# Redesigning a minibinder for a bacterial STAS domain-containing protein

Our target was a STAS domain-containing protein from bacteria.

Target sequence: MQIVKIKQDMDAAAMASMKSEFEVLAASPKGIRLDLEKVEFIDSSGVGGIVFLFKRLRERSLDLSLINVDGQPLRLMQELRLGFLIKDIGGDLA

Starting binder sequence: NDDDEEIEKLIDKILKYAEKIIKKLEKEKKKSKDGDIDAIIDFVFHKLLQRIVDFLKKILKNEDEDPETKAEKLRSLLRIFKFWEEFPFR

Computed backbone of the complex, before any changes:
Amino acid sequence: MQIVKIKQDMDAAAMASMKSEFEVLAASPKGIRLDLEKVEFIDSSGVGGIVFLFKRLRERSLDLSLINVDGQPLRLMQELRLGFLIKDIGGDLA
Amino acid sequence: NDDDEEIEKLIDKILKYAEKIIKKLEKEKKKSKDGDIDAIIDFVFHKLLQRIVDFLKKILKNEDEDPETKAEKLRSLLRIFKFWEEFPFR
């Protein structure tokens, strides 16, 4: 499993700049865990990137998980019923 | 005026991208082999589209808001839709 720290908020501009990185992660030979500690805001583009990565990894029988999800990103992910991607470690420690 | 024309152009572009995204989602649903994952993806995009439509309605209803501020809100939506349309669902 590979842990990747996201270093900026996940809005449209950030996701455009990370497109190549997400495409590489989608082709990873390992499951991916995204560390959202520094992510204080996520919009529909950020969610789109997460769902893209989830689908691509799942097609290859690999898992996607998120840790250190808090604040606005946590609320949006739960509203969209994507909480199943979030590991308990992030939820209790924030 | 110039700002109103720009706002109309932005709305037209947003509606065109939204239509393309809806068609892609319908196409992917027909190809699906596993309903559980497709249901998750359908729910997420349905909720995200609902949020965007609600936001558009608020922009159109707010007659007191400065046109440049409306245009910037619409540009942020366009960037979101453009990202969704360009990201592969393969």

Every structure and binding outcome here was predicted by computer, and none was measured in an assay.

## 1. F83D

As a result of F83D, predicted affinity fell sharply. F83, on the binder's third helix, had rested against the target's M15, S45 and G48, and the aspartate variant could not be placed reliably. A short, charged side chain probably made a poor cover for that uncharged patch. The starting design remained the running best.

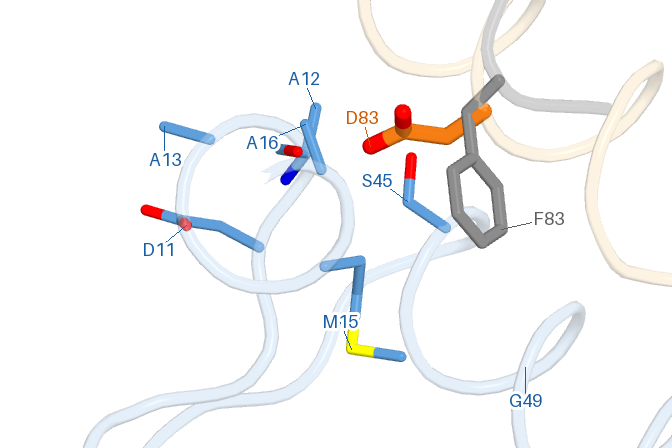
F83D overlaid on the earlier pose near target M15, S45 and G49, with the old side chain gray, the new one orange and target residues blue. Dashes in these pictures mark polar contacts in a single prediction; the text counts only contacts that most of the models share.

## 2. F89R

For this binder, F89R greatly hindered predicted binding. F89, in the binder's tail loop, had hydrogen-bonded through its backbone to target K55. Arginine has the same backbone, yet no dependable complex emerged, so we might suspect the lost ring or the added positive charge near that lysine.

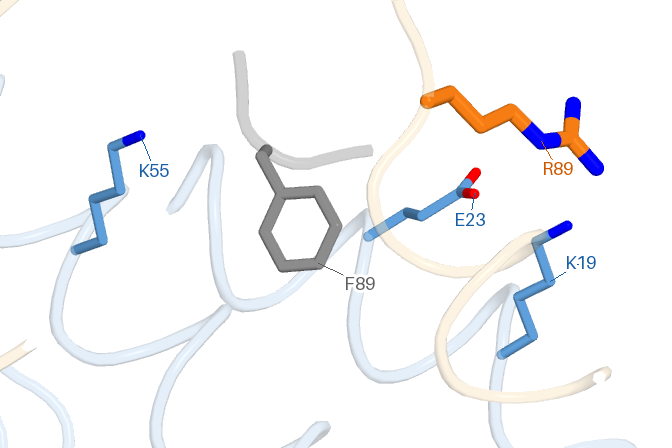
F89R overlaid on the earlier pose, with target K19, E23 and K55.

## 3. F43M

Predicted binding to the target after F43M was reduced. On the binder's second helix, F43 had leaned on target L80 and R81, while the variant's position was uncertain. Methionine is also hydrophobic, but its flexible chain may have been a poor substitute for a flat ring.

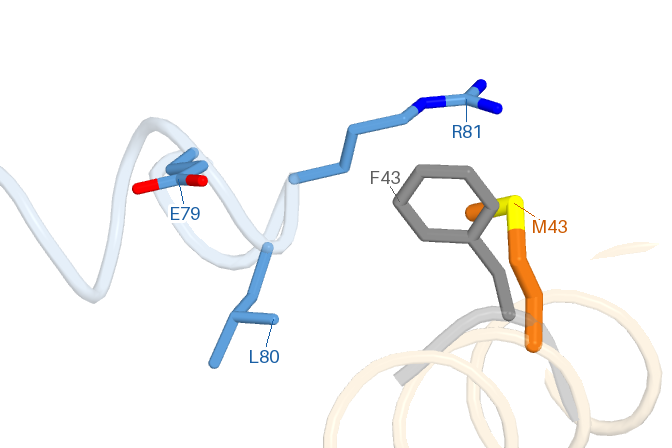
F43M beside target E79, L80 and R81.

## 4. F43L

F43L came next, and modelled binding deteriorated badly versus the running best. The binder no longer had a well-defined seat against target L80 and R81. Taken with methionine, leucine suggested that hydrophobicity alone was not enough here.

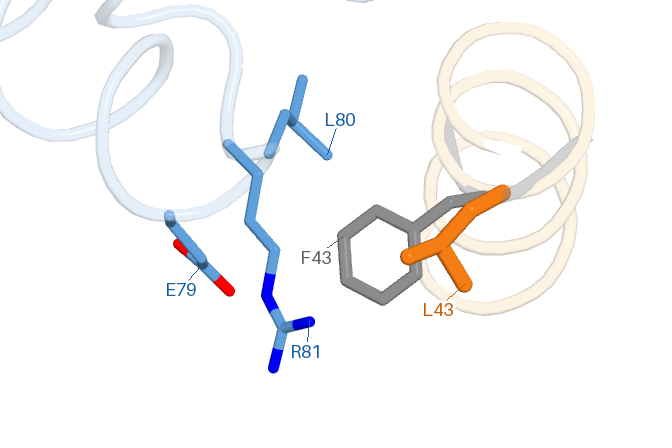
F43L beside target E79, L80 and R81.

## 5. L48A and R51M

With L48A and R51M, the modelled complex seemed far more loosely bound. On the binder's second helix, L48 had touched target S44 and L80, and R51 had formed a salt bridge with target E79. The variant gave up both bulk and charge and found no convincing fit, so either loss could have been responsible.

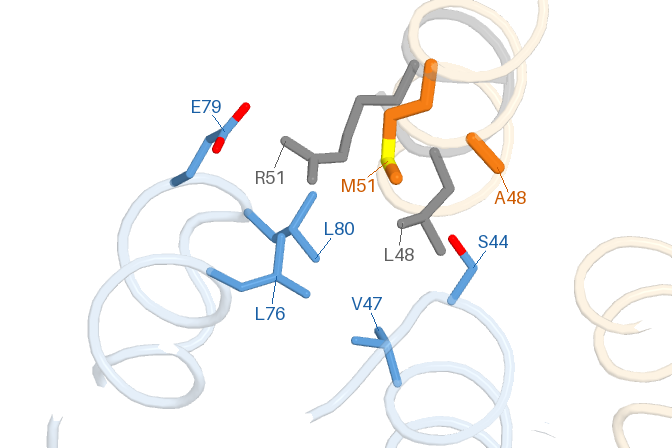
L48A and R51M overlaid on the earlier pose, with target S44, E79 and L80.

## 6. R51I

As a result of R51I alone, computed affinity dropped steeply. The binder kept L48 this time and still could not be positioned with confidence. Isoleucine cannot pair with target E79, which pointed to the salt bridge, or arginine's long reach, mattering in its own right.

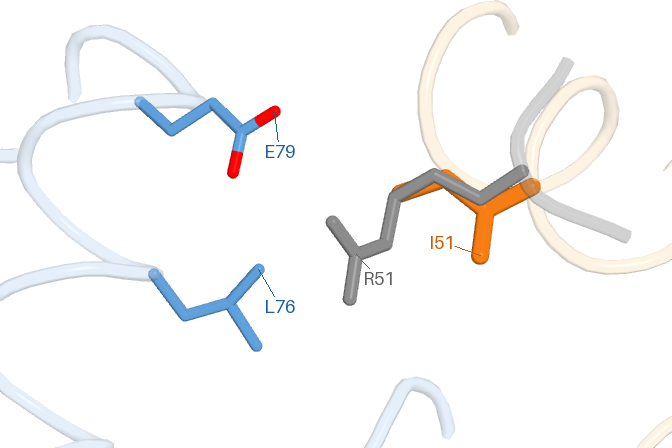
R51I near target L76 and E79.

## 7. I41E and I80V

For this binder, I41E together with I80V hindered predicted binding. The second helix's I41 had lain against target V51 and K55, and the third helix's I80 against target D43 and S44. Glutamate might have suited the lysine, but perhaps not the nonpolar valine. With two changes and no reliable structure, we could not assign the blame.

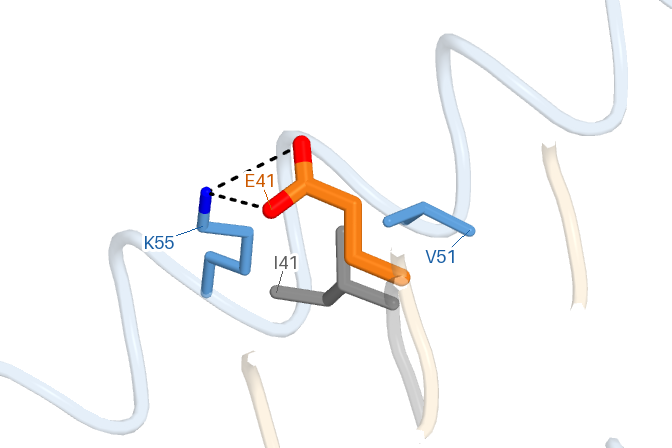
I41E beside target V51 and K55.

## 8. I40Y and F83I

Binding after I40Y and F83I was predicted to be much reduced. I40, on the binder's second helix, had met target F84, while binder F83 had covered target M15, S45 and G48. Tyrosine may have crowded one site, or isoleucine underfilled the other, but the variant's placement was too uncertain to tell.

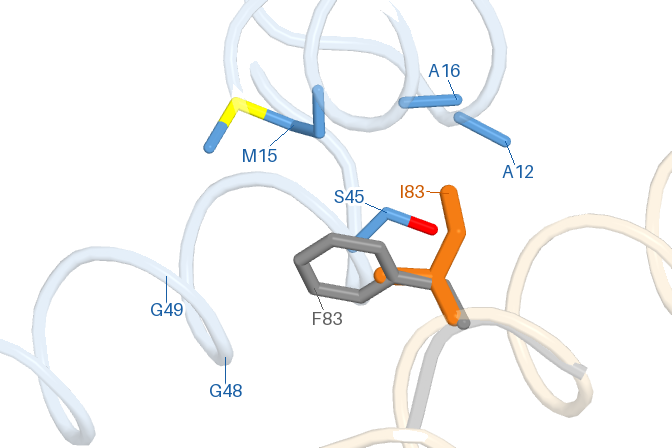
F83I overlaid on the earlier pose, with target M15, S45 and G48.

## 9. F87H

Under F87H, modelled binding deteriorated severely versus the running best. F87, in the binder's tail loop, had nestled against target K19, G49 and F52, and no trustworthy arrangement replaced that one. Histidine kept a ring but was probably too polar for this surface.

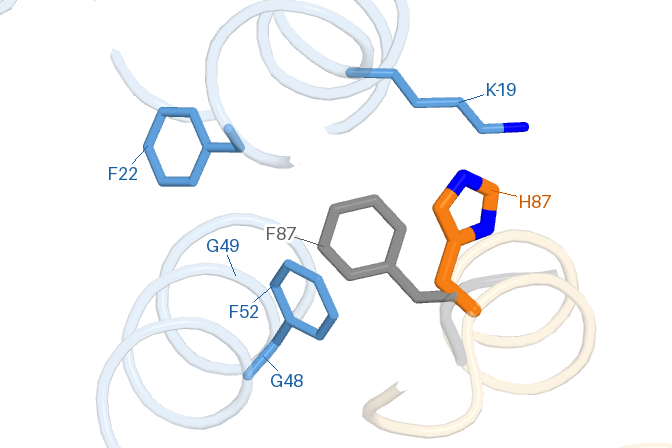
F87H among target K19, G49 and F52.

## 10. V44I

With V44I, the predicted complex seemed much more loosely bound. V44, on the binder's second helix, had sat against target L80 and L82. Just one extra carbon left the binding geometry unresolved, which suggested a snug site with little room to spare.

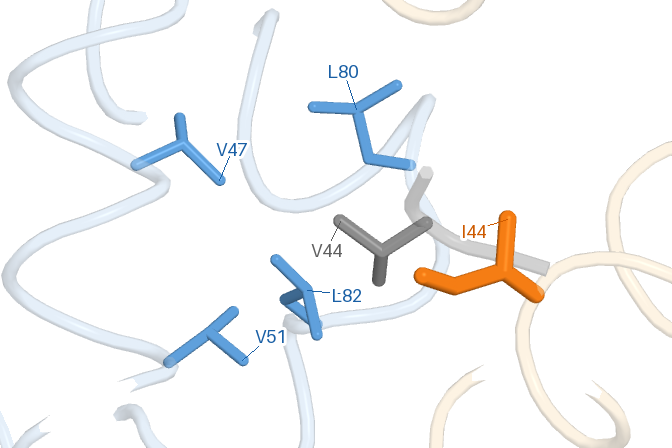
V44I among target V47, V51, L80 and L82.

## 11. F87L

As a result of F87L, predicted affinity increased. The binder's new leucine kept the contact with target F52 and traded K19 and G49 for G48. Elsewhere, binder D38 gained a salt bridge to target K55, the backbone of binder P88 hydrogen-bonded to target R56, and binder F89 reached target V51.

Why leucine, when histidine had fared so poorly? Plausibly it kept the site nonpolar while its smaller size let the tail settle differently. This variant became the running best.

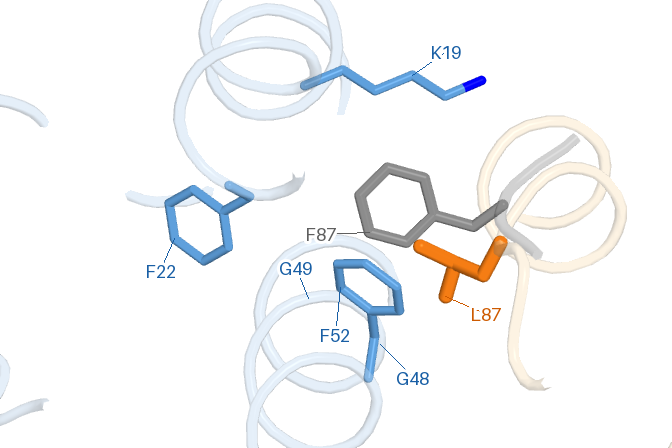
F87L among target K19, G48, G49 and F52.

## 12. E28K

For this binder, E28K strongly hindered computed binding. E28, on the binder's first helix, had made a salt bridge with target K55, which the new lysine hardly reached. Binder I80 also lost its contact with target D43. Turning an attraction into a repulsion was the likely cause.

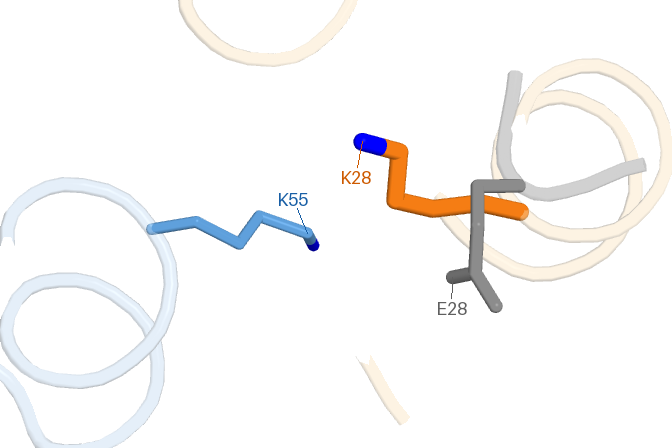
E28K with target K55.

## 13. F83L

Predicted binding to the target after F83L was greatly reduced. In the running best, F83 had spanned target M15, K19, S45 and G49, whereas this variant had no credible placement. So the very swap that helped at binder position 87 hurt here, perhaps because this patch needed the ring's full breadth.

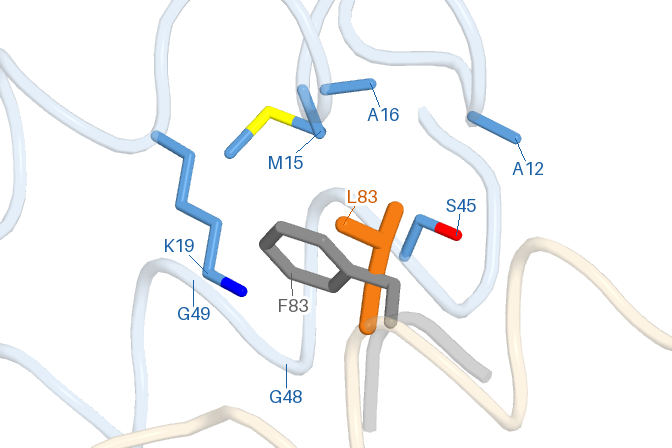
F83L overlaid on the earlier pose, with target M15, K19, S45 and G49.

## 14. F43I

Following F43I, modelled binding deteriorated sharply versus the running best. The binder again lost the ring that had lain on target L80 and R81, and again its position became uncertain. Isoleucine thus joined methionine and leucine in suggesting a need for an aromatic face.

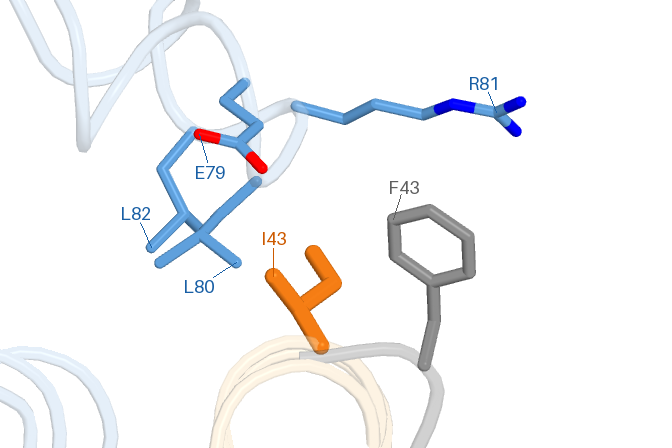
F43I overlaid on the earlier pose, with target E79, L80, R81 and L82.

## 15. I80Q

With I80Q, the modelled complex seemed far more tightly bound. The binder's isoleucine had merely rested against target D43 and S44. Glutamine stayed against D43 and hydrogen-bonded to both residues, including the backbone of S44. Binder W84 also gained packing against target S44, while binder F83 lost target G49.

An amide can both donate and accept hydrogen bonds, which probably suited this polar spot much better than a hydrocarbon did. I80Q joined F87L in the running best.

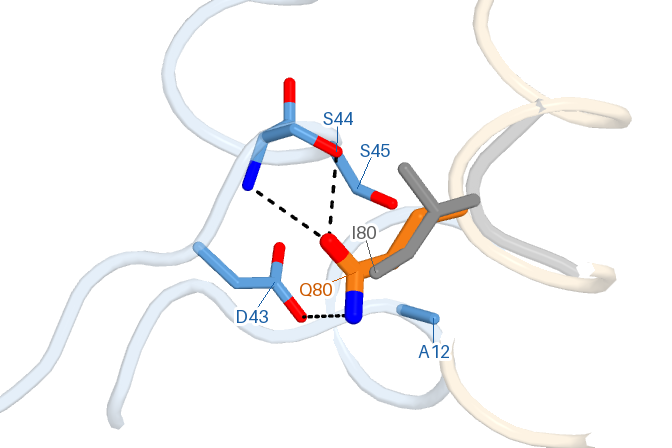
I80Q beside target D43, S44 and S45.

## 16. K47T

After K47T, predicted affinity roughly held. On the binder's second helix, threonine touched target L80 as lysine had, and binder W84 picked up target V47. Neither lysine's charge nor its length appeared essential, but with no clear gain, the change was not carried forward.

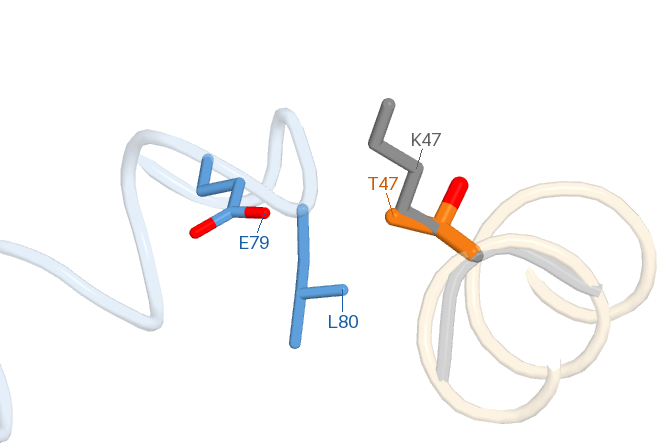
K47T near target E79 and L80.

## 17. E86D and R90S

For this binder, E86D together with R90S helped predicted binding. At the end of the binder's third helix, aspartate preserved glutamate's salt bridge to target K19. At the tip of the tail, serine only grazed target R56, as arginine had. The contacts did not explain the gain, and neither change could be credited alone. Both entered the running best.

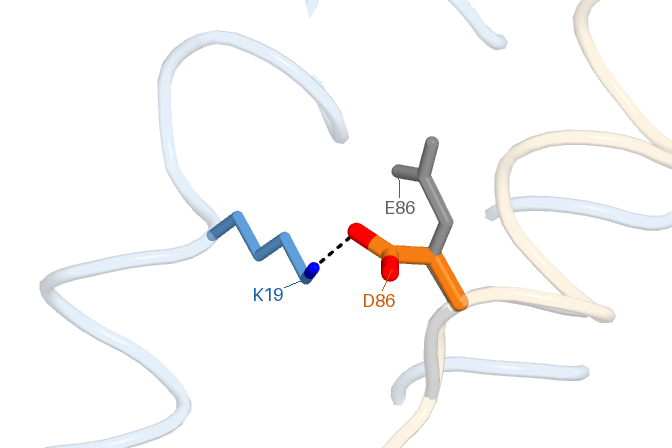
E86D with target K19.

## 18. P88H

Computed binding to the target after P88H was reduced. In the binder's tail, proline had touched target F52 and hydrogen-bonded through its backbone to target R56. Histidine instead lay against target G48 and F52 and bonded to their backbones, and binder I40 gained target F54.

But binder I41 lost its packing on target V51, binder W84 its packing on target S44, and binder D86 its salt bridge to target K19. Proline's rigidity may have helped hold the wider interface in place, and the running best kept it.

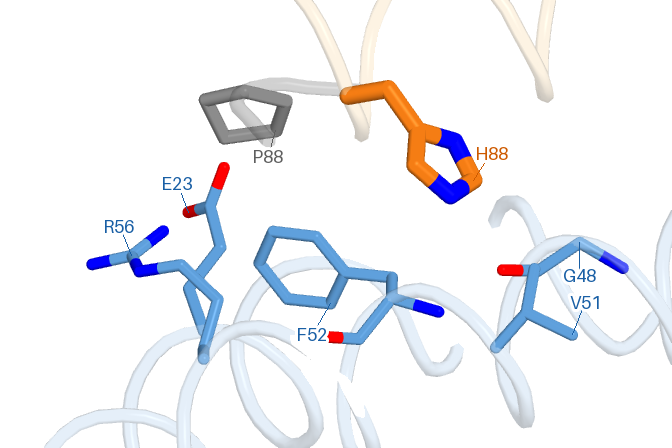
P88H among target G48, V51, F52 and R56.

## The final design and what the target wanted

The best design carried I80Q, E86D, F87L and R90S. It was predicted to bind far better than the start, and its interface was modelled with confidence.

Final binder sequence: NDDDEEIEKLIDKILKYAEKIIKKLEKEKKKSKDGDIDAIIDFVFHKLLQRIVDFLKKILKNEDEDPETKAEKLRSLLRQFKFWEDLPFS

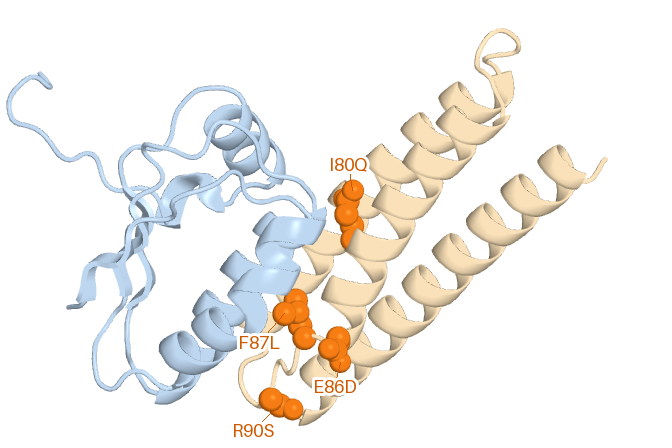
The whole final complex, with the target pale blue, the binder pale orange and side chains that differ from the start as orange spheres.

So what did the predictions favor? First, they favored nonpolar side chains of particular shapes. On the binder, that meant phenylalanine at 43 against target R81 and at 83 against target M15, K19 and S45. It also meant a compact valine at 44 against target L80 and L82, and leucine at 87 and proline at 88 against target F52. Binder I41, L48 and F89 looked worth keeping too, although the first two were only changed alongside other residues. Binder I37 and W84 contributed contacts but were never varied.

Second, they favored matching partners for the target's polar groups: glutamine at binder position 80 for target D43 and S44, glutamate at 28 for target K55, and arginine at 51 for target E79. In the final model, binder D38 and D86 added salt bridges to target K55 and K19, respectively.

Finally, the predictions argued against removing the binder's rings at 43, 83 or 89, enlarging 44, reversing the charge at 28, neutralizing 51, or putting histidine at 87 or 88. Even a conservative swap could be costly, so each side chain had to suit the particular patch it faced.